The target was a DUF4440 domain-containing protein from Pristionchus.

Target sequence: MADQYAPIFEAIVKKNLAAFAAGDVAGAAEMYDEQAVVVDKKQAKSYFGTDEIKQMIEGFLKLGKVEFKNMRKEFYGVGDTGFLVDSDFEMTFSENGVAMKGSTQHLYYKKGDQWKCVYEGFEMQ

Starting minibinder sequence: EKVISLDELLYHPDKTLKETQKILDEQKEPELFVLEDKGGLRLEVVVTPSPKSKEKFINYLKLFIPVLEDYIKSQ

Here is the predicted structure of the unmutated complex.
């Protein structure tokens, strides 16, 4: 059951990372539903909807080239049309050489024939 | 932190949204809202006391009702 979600998540992540590498803010935001929320738990800040999420993405791009990997990934079905991902990750920023570890939780919901992220909560160590 | 039951949101949406709005109306500081159900789903959302942030959070909760209906039916 959970095995069916991993390929979906990996495809979304691959496209998102390619958009980041290209500096494509709109492309990096495409994974999110128009009314999604992204929560930066350490900074106590939420980004509601496409416009605020794009501002968040612009902020990350200003830190330079980012390398990003999901180390632990756990998948849970949420009804017939959704799934949850719990993951640990590592980020490295080229501009300051800082490596950070954190955790993230994504909730994806199928809208038509596309999967969209409707909730993301992350916490940097 | 303030807890919002996703079960209550599903089965009593008008009441739950009204109670949430009352909390938001009295809010003066950033607040952590925890959306949780009996099955272990736990989502944390920080809401700042700005009118725009409060409105977006209420709208976000309304988006969850269809997801919750599907989730509960699959239990």
């Amino acid at each position: 059951m959970a095995d069916q979600y991993a390929p979906i998540f990996e495809a979304i992540v691959k496209k998102n990372l390619a958009a980041f590498a290209a500096g494509d803010v709109a492309g990096a935001a495409e994974m999110y539903d128009e009314q999604a929320v992204v929560v930066d738990k350490k900074q106590a800040k939420s980004y509601f909807g496409t416009d605020e999420i794009k501002q968040m993405i612009e902020g990350f791009l200003k830190l330079g080239k980012v390398e990003f990997k999901n180390m632990r990934k756990e998948f849970y079905g949420v009804g017939d049309t959704g799934f949850l991902v719990d993951s640990d990750f590592e980020m490295t920023f080229s501009e300051n050489g800082v490596a950070m570890k954190g955790s993230t939780q994504h909730l994806y919901y199928k809208k038509g024939d596309q999967w969209k992220c409707v909730y993301e909560g992350f916490e940097m160590q | 932190e303030k807890v919002i039951s996703l079960d209550e949101l599903l089965y009593h949406p008008d009441k739950t949204l009204k109670e949430t709005q009352k909390i938001l109306d009295e809010q003066k500081e950033p607040e952590l809202f925890v959306l949780e159900d009996k099955g272990g789903l736990r989502l944390e959302v920080v809401v700042t006391p700005s009118p725009k942030s409060k409105e977006k959070f209420i709208n976000y909760l309304k988006l969850f009702i269809p997801v919750l209906e599907d989730y509960i039916k699959s239990q």

All structures and outcomes described here were computational predictions, and none was confirmed by experiment.

The first variant carried L43D, which replaced a leucine in the binder's third strand that lay against target Tyr119. With L43D in place, the binder was predicted to fall far short of the starting design, which remained the template for further mutation. No reliable bound arrangement emerged, so new contacts could not be assigned. The likely cause was the cost of burying a charge where a hydrophobic side chain had met an aromatic ring.

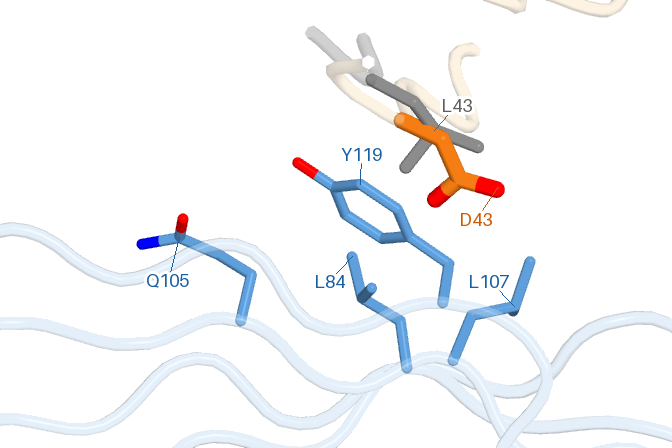
L43D, with the old side chain in gray, the new one in orange, and target Leu84, Gln105, Leu107 and Tyr119 in blue. Each close-up shows one of several predicted models, with close polar atoms joined by dashes; the description keeps to bonds found in a majority of the models.

D70Y altered the binder's third helix, where Asp70 touched target Gly79 and Asp80 and formed hydrogen bonds with Thr81 and the Asp80 backbone. Predicted binding after D70Y was about the same, and the template was kept. The tyrosine rested on target Asp80 and Thr81 without those bonds, and binder Lys56 lost its hydrogen bond to the backbone of target Phe48. Relief of repulsion between the two aspartates may have offset these losses.

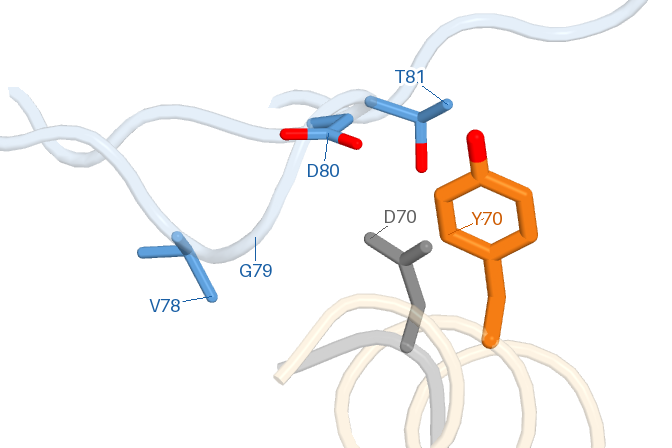
D70Y beside target Val78, Gly79, Asp80 and Thr81.

D70L exchanged the same aspartate, with its hydrogen bonds to the target's loop, for an aliphatic residue. For D70L, the computed verdict on binding was neutral, and the mutation was set aside. Leu70 only grazed target Thr81 and Tyr109, and the hydrogen bond from binder Lys56 was again absent. The aspartate's polar contacts thus appeared to bring little net benefit in this template.

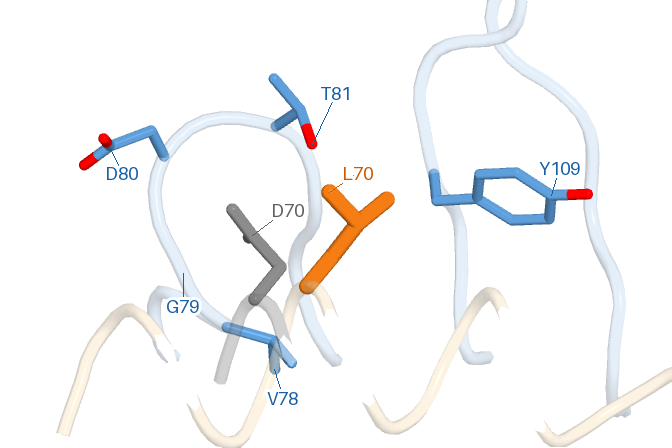
D70L with target Gly79, Asp80, Thr81 and Tyr109.

F64M replaced a third-helix phenylalanine that packed against target Leu107. Introducing F64M gave a large improvement in predicted binding, and this variant became the template. The contacts did not explain the gain: Met64 scarcely reached Leu107, binder Asp70 lost its hydrogen bonds to the target backbone, and binder Ser74 left target Gly79. A flexible side chain may simply have been easier to accommodate than a rigid ring.

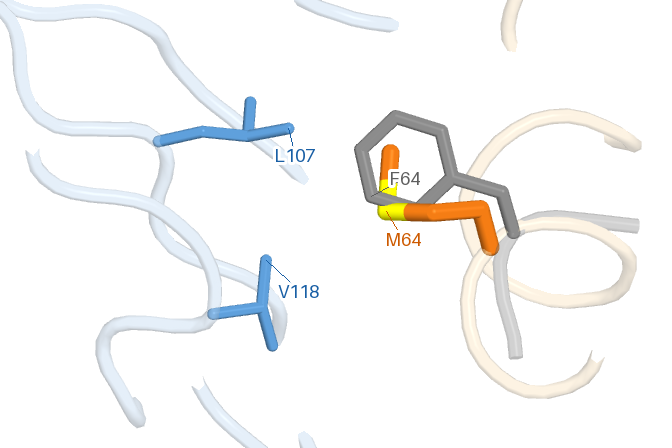
F64M near target Leu107 and Val118.

On the Met64 template, L43F enlarged the strand leucine that contacted target Tyr119. With L43F in place, the binder underperformed the template by a wide margin in the prediction, and leucine was retained. Phe43 reached target Leu84, Gln105 and Leu107 as well as Tyr119, but binder Leu41 lost contact with Leu84, and binder Val45 with Tyr119. The ring seemed to gain its contacts at the expense of its neighbours along the strand.

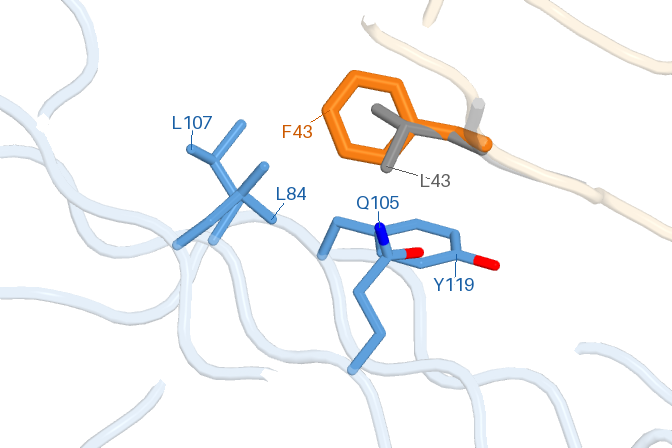
L43F among target Leu84, Gln105, Leu107 and Tyr119.

D37S removed a negative charge from the binder's second strand, at a position with no persistent target contact. Modelled binding after D37S was stronger, and the mutation was carried forward to give an F64M+D37S template. Ser37 made no lasting contact either, so the interface offered no direct explanation. An effect on the binder's own conformation or overall charge was possible.

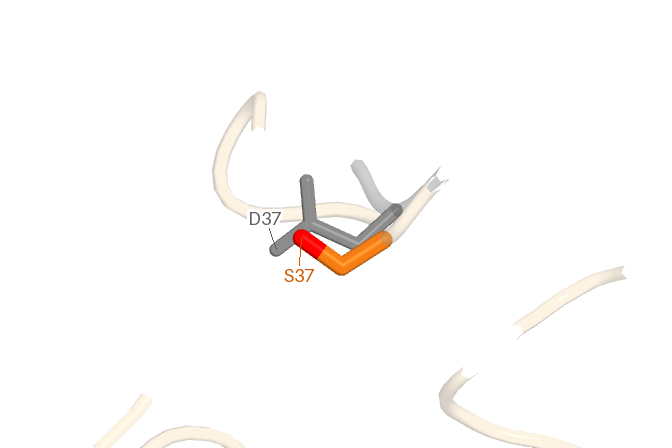
D37S, with no target residue close enough to be drawn.

L43F was then made on the F64M+D37S template, again replacing the leucine beside target Tyr119. Here the predicted verdict was unfavorable, and the template stood. The phenylalanine once more spread across target Leu84, Gln105, Leu107 and Tyr119, while binder Leu41 lost its hold on Leu84. Added packing of binder Met64 on target Leu107 and binder Ser74 on target Gly79 did not compensate, which suggested that the ring was too bulky in either background.

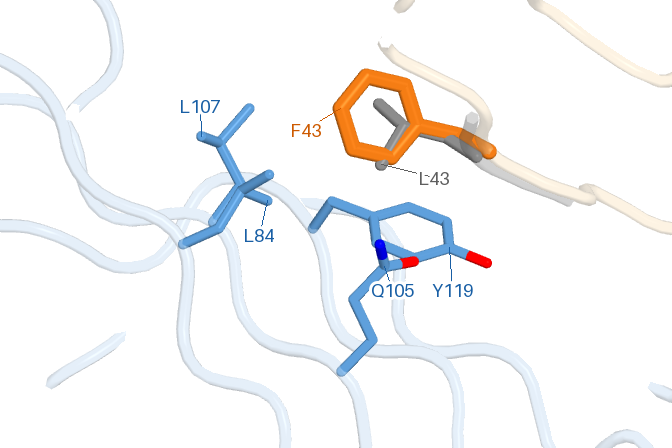
L43F in the F64M+D37S background, with target Leu84, Gln105, Leu107 and Tyr119.

Y60G removed a third-helix side chain that lay over target Ala36 and Val37 and formed a hydrogen bond with the backbone of target Val118. Introducing Y60G produced a steep decline in expected binding, and the variant was dropped. Gly60 had no stable contact with the target. The loss of both ring packing and the hydrogen bond probably accounted for this, perhaps compounded by the tendency of glycine to destabilize helices.

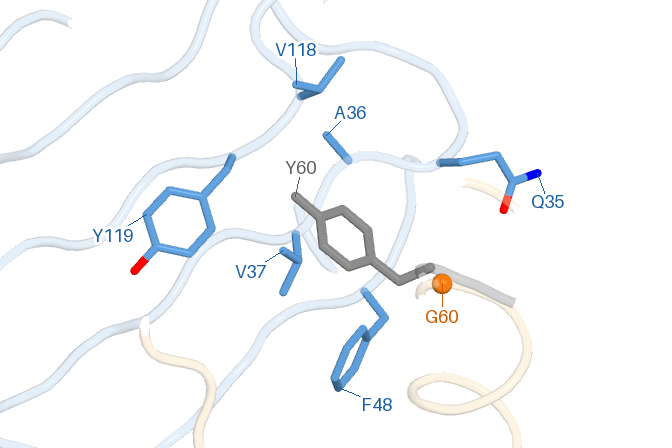
Y60G facing target Ala36, Val37, Phe48 and Val118.

L41N put a polar amide in place of the third-strand leucine that rested on target Leu84. With L41N in place, the binder was computed to perform far below the template, which was kept. Asn41 made no consistent contact, binder Arg42 lost its backbone hydrogen bond to target Gln105, and binder Val45 parted from target Tyr119. Although the helix gained contacts with target Val118 and Tyr109, the strand appeared to need this hydrophobic anchor to stay seated.

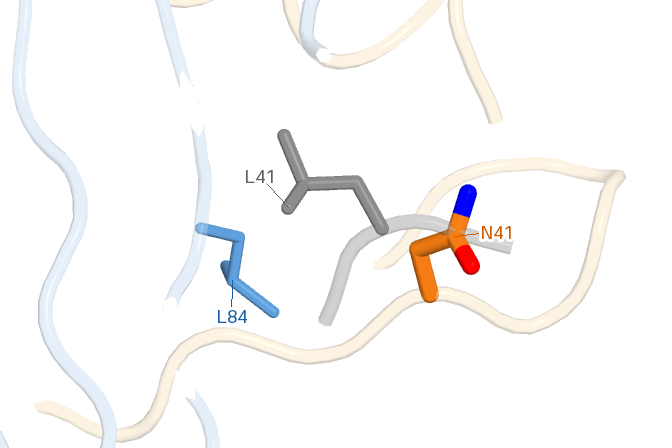
L41N next to target Leu84.

L68I changed the branching of a third-helix residue that only brushed target Val78. Binding after L68I was predicted to be essentially unchanged, and the mutation was not adopted. Ile68 had no regular target contact, while new hydrogen bonds joined binder Asp70 to target Tyr109 and binder Ser74 to the backbone of target Gly79. The position was probably too peripheral for so conservative an exchange to matter.

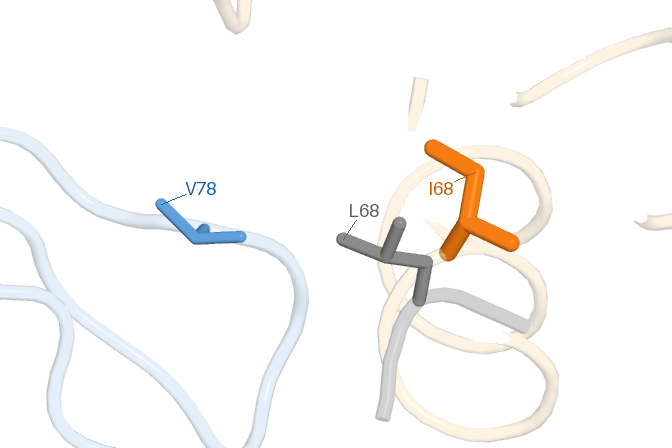
L68I next to target Val78.

Y60S substituted a small polar residue for the binder tyrosine that covered target Ala36 and Val37 and bonded to the Val118 backbone. For Y60S, the modelled verdict was unfavorable, and tyrosine stayed. Ser60 made only glancing contact with target Gln35, Val37 and Phe48, and binder Val45 lost its packing on Val37, although other helix residues gained contacts with target Leu107 and Tyr119. Serine kept a hydroxyl group but, like glycine, presumably lacked the reach and surface of the ring.

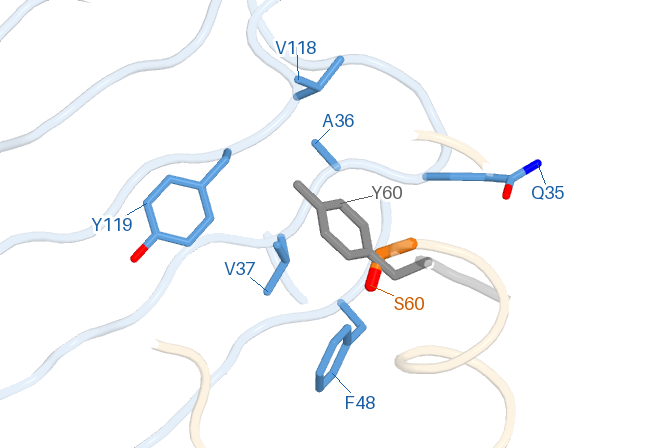
Y60S facing target Gln35, Ala36, Val37, Phe48 and Val118.

D70F returned to binder Asp70, which in the model of this template touched target Gly79 and Asp80 and again formed hydrogen bonds with the backbone of Asp80 and Thr81. Introducing D70F led to a decline in predicted binding, so the aspartate was kept. Phe70 found no steady partner, though binder Tyr71 gained contact with target Gly79. Tyrosine and leucine had each preserved some contact here, which might explain the difference, but they had been tested on an earlier template.

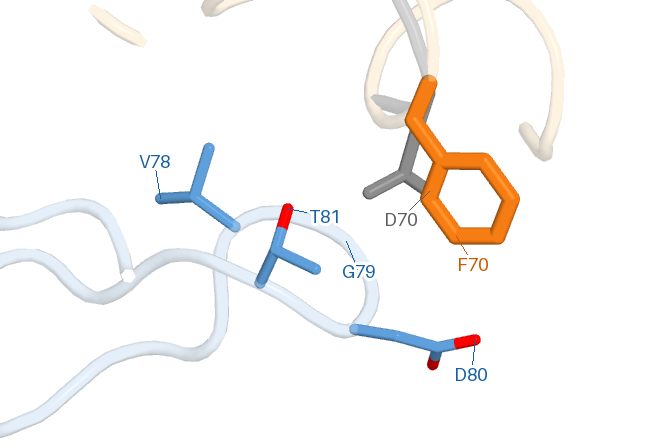
D70F beside target Val78, Gly79, Asp80 and Thr81.

L63F enlarged a third-helix leucine whose only partner was target Gln35. With L63F in place, the binder was predicted to outperform the template, and F64M+D37S+L63F took over that role. Phe63 kept the contact with Gln35 and extended to target Asp33 and Val118. The broader ring probably covered a patch between loop and strand that leucine could not span, and it did so without costing contacts elsewhere.

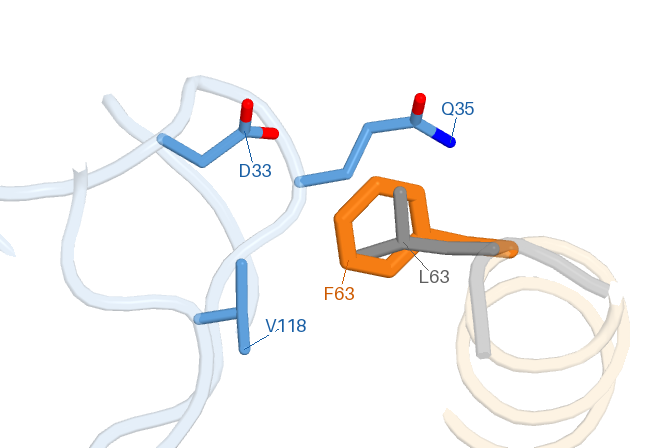
L63F with target Asp33, Gln35 and Val118.

V67S placed a polar residue where a third-helix valine had leaned on target Tyr109. Computed binding after V67S was about the same, and the template did not change. Ser67 still packed against Tyr109 and added a backbone hydrogen bond to it, while binder Asp70 gained contact with target Gly79. The new polar interaction may have balanced the smaller hydrophobic surface.

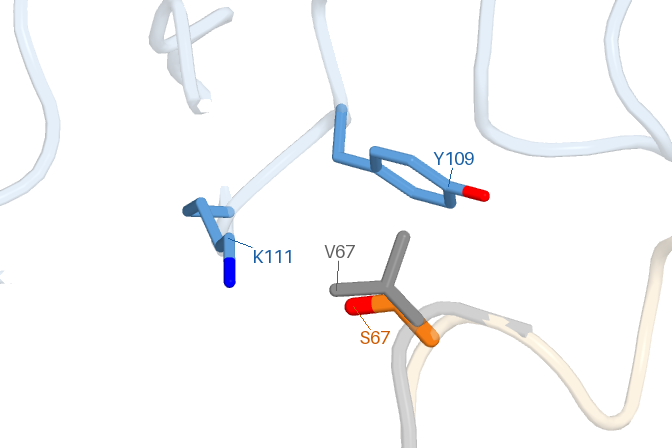
V67S near target Tyr109 and Lys111.

L43I exchanged the binder leucine on target Tyr119 for its isomer. The predicted verdict on L43I was neutral, and leucine remained in the template. Ile43 contacted the same tyrosine, with no changes elsewhere in the interface. Set against aspartate and phenylalanine, this suggested that the site suited an aliphatic side chain of about this volume, with either branching pattern.

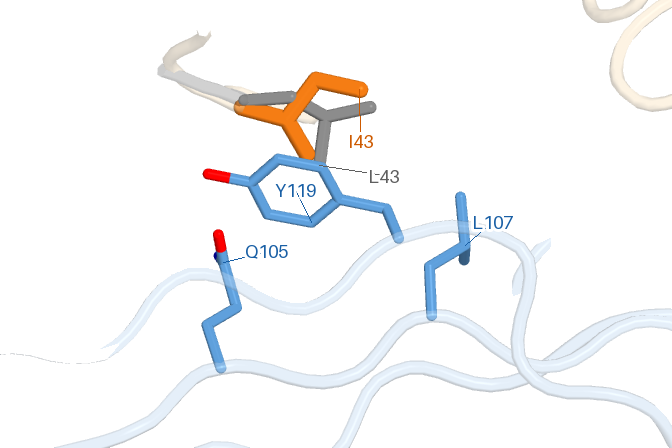
L43I among target Gln105, Leu107 and Tyr119.

F63V shortened the binder residue that now spanned target Asp33, Gln35 and Val118. Introducing F63V weakened modelled binding, and phenylalanine was retained. Val63 touched only Gln35, as leucine had, supporting the inference that the ring's value lay in its reach. The lower helix propensity of valine may also have contributed.

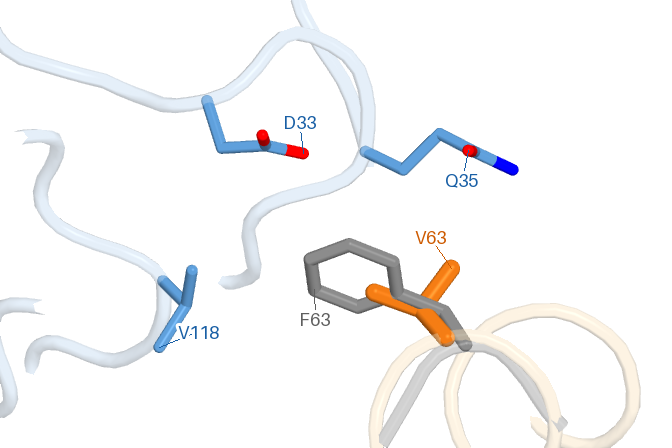
F63V with target Asp33, Gln35 and Val118.

N59E added a negative charge at a third-helix position that had no sustained contact with the target. With N59E in place, the binder matched the template in the prediction, and the mutation was not carried forward. Glu59 likewise stayed clear of the target. Binder Lys56 lost its salt bridge with target Glu52, while binder Asp70 gained packing and a hydrogen bond with target Tyr109, changes that were either minor or possibly offsetting.

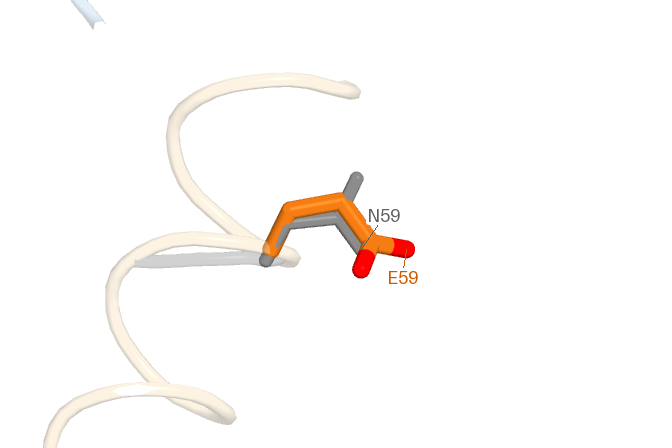
N59E, with no target residue near enough to be shown.

K56D reversed the charge of the third-helix lysine that packed against target Phe48 and formed the salt bridge with target Glu52. Expected binding after K56D was much the same, and the template was kept. Asp56 still touched Phe48 but now placed a like charge near Glu52. Binder Lys52 formed its own salt bridge with that glutamate, which may have cushioned the reversal.

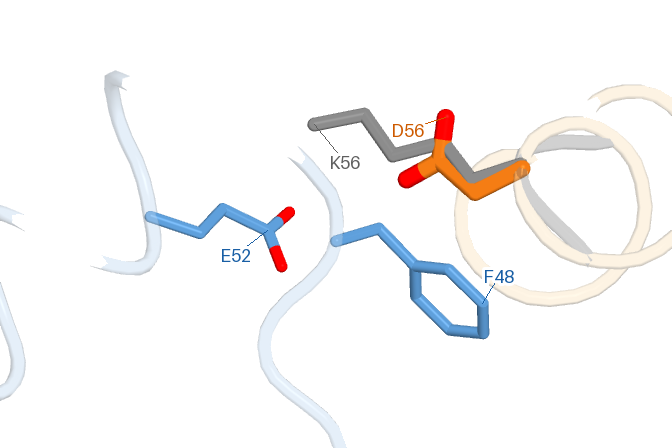
K56D beside target Phe48 and Glu52.

L43S put a small hydroxyl-bearing residue in place of the strand leucine on target Tyr119. For L43S, the computed verdict was strongly unfavorable, and the variant was discarded. Ser43 touched Tyr119 and formed a hydrogen bond with it, but the binder shifted on the target. Binder Leu6, Leu10 and Leu35 came into contact, whereas binder Leu41 and Val45 lost their packing on target Leu84 and Val37, respectively, and the salt bridge from binder Glu44 to target Lys41 broke. A hydrogen bond apparently could not replace the hydrophobic bulk that positioned the strand.

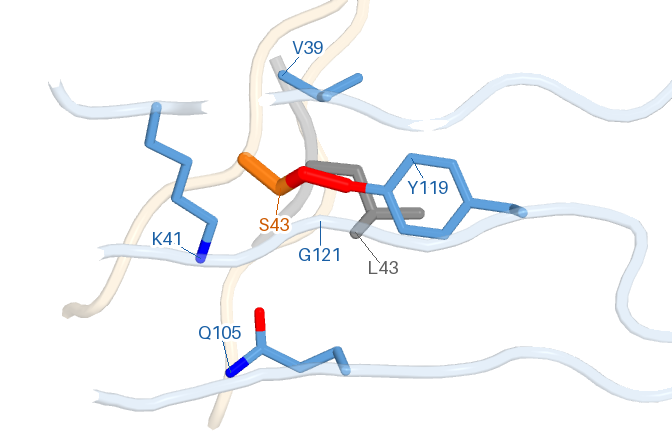
L43S, with the old binder laid onto the new pose and target Val39, Lys41, Gln105, Tyr119 and Gly121 drawn.

The best design overall was F64M+D37S+L63F, which had a confidently modelled interface and was predicted to bind far better than the starting design.

Final sequence: EKVISLDELLYHPDKTLKETQKILDEQKEPELFVLESKGGLRLEVVVTPSPKSKEKFINYLKFMIPVLEDYIKSQ

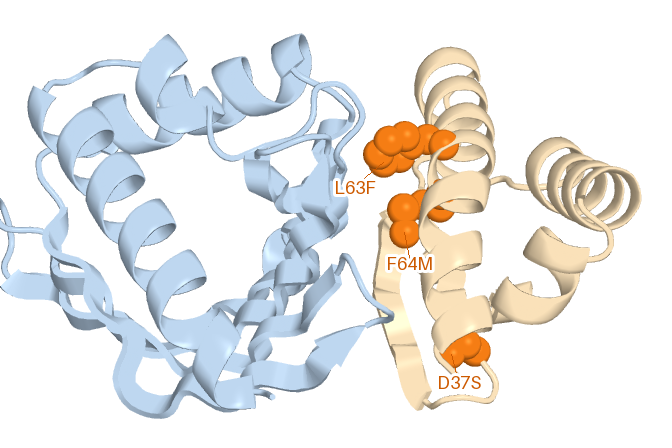
The whole final complex, with the target in pale blue, the binder in pale orange and the side chains that differ from the start as orange spheres.

Taken together, the predictions favored a binder that engaged this target through one strand and one helix. Along the strand, binder Arg42, Glu44 and Val46 made backbone hydrogen bonds to target Gln105, Tyr119 and Ser46, respectively. Glu44 also paired with target Lys41, and binder Val45 sat among target Val37, Val39, Phe48 and Tyr119, although none of these binder residues was varied. The two strand positions tested there favored medium-sized aliphatic side chains: leucine at 41 against target Leu84, and leucine or isoleucine at 43 against target Tyr119.

On the helix, the predictions favored aromatic residues with enough reach, namely tyrosine at 60 to cover target Ala36, Val37 and Phe48 and bond to the Val118 backbone, and phenylalanine at 63 to span target Asp33, Gln35 and Val118. They also preferred methionine to phenylalanine at binder position 64 and, away from the interface, serine to aspartate at 37, for reasons the contacts did not reveal. Binder positions 56, 59, 67 and 68 tolerated the single substitution tried at each. The changes to avoid, by these predictions, were asparagine at 41, an acidic, small polar or bulky aromatic residue at 43, small residues at 60 or 63, and phenylalanine at 70.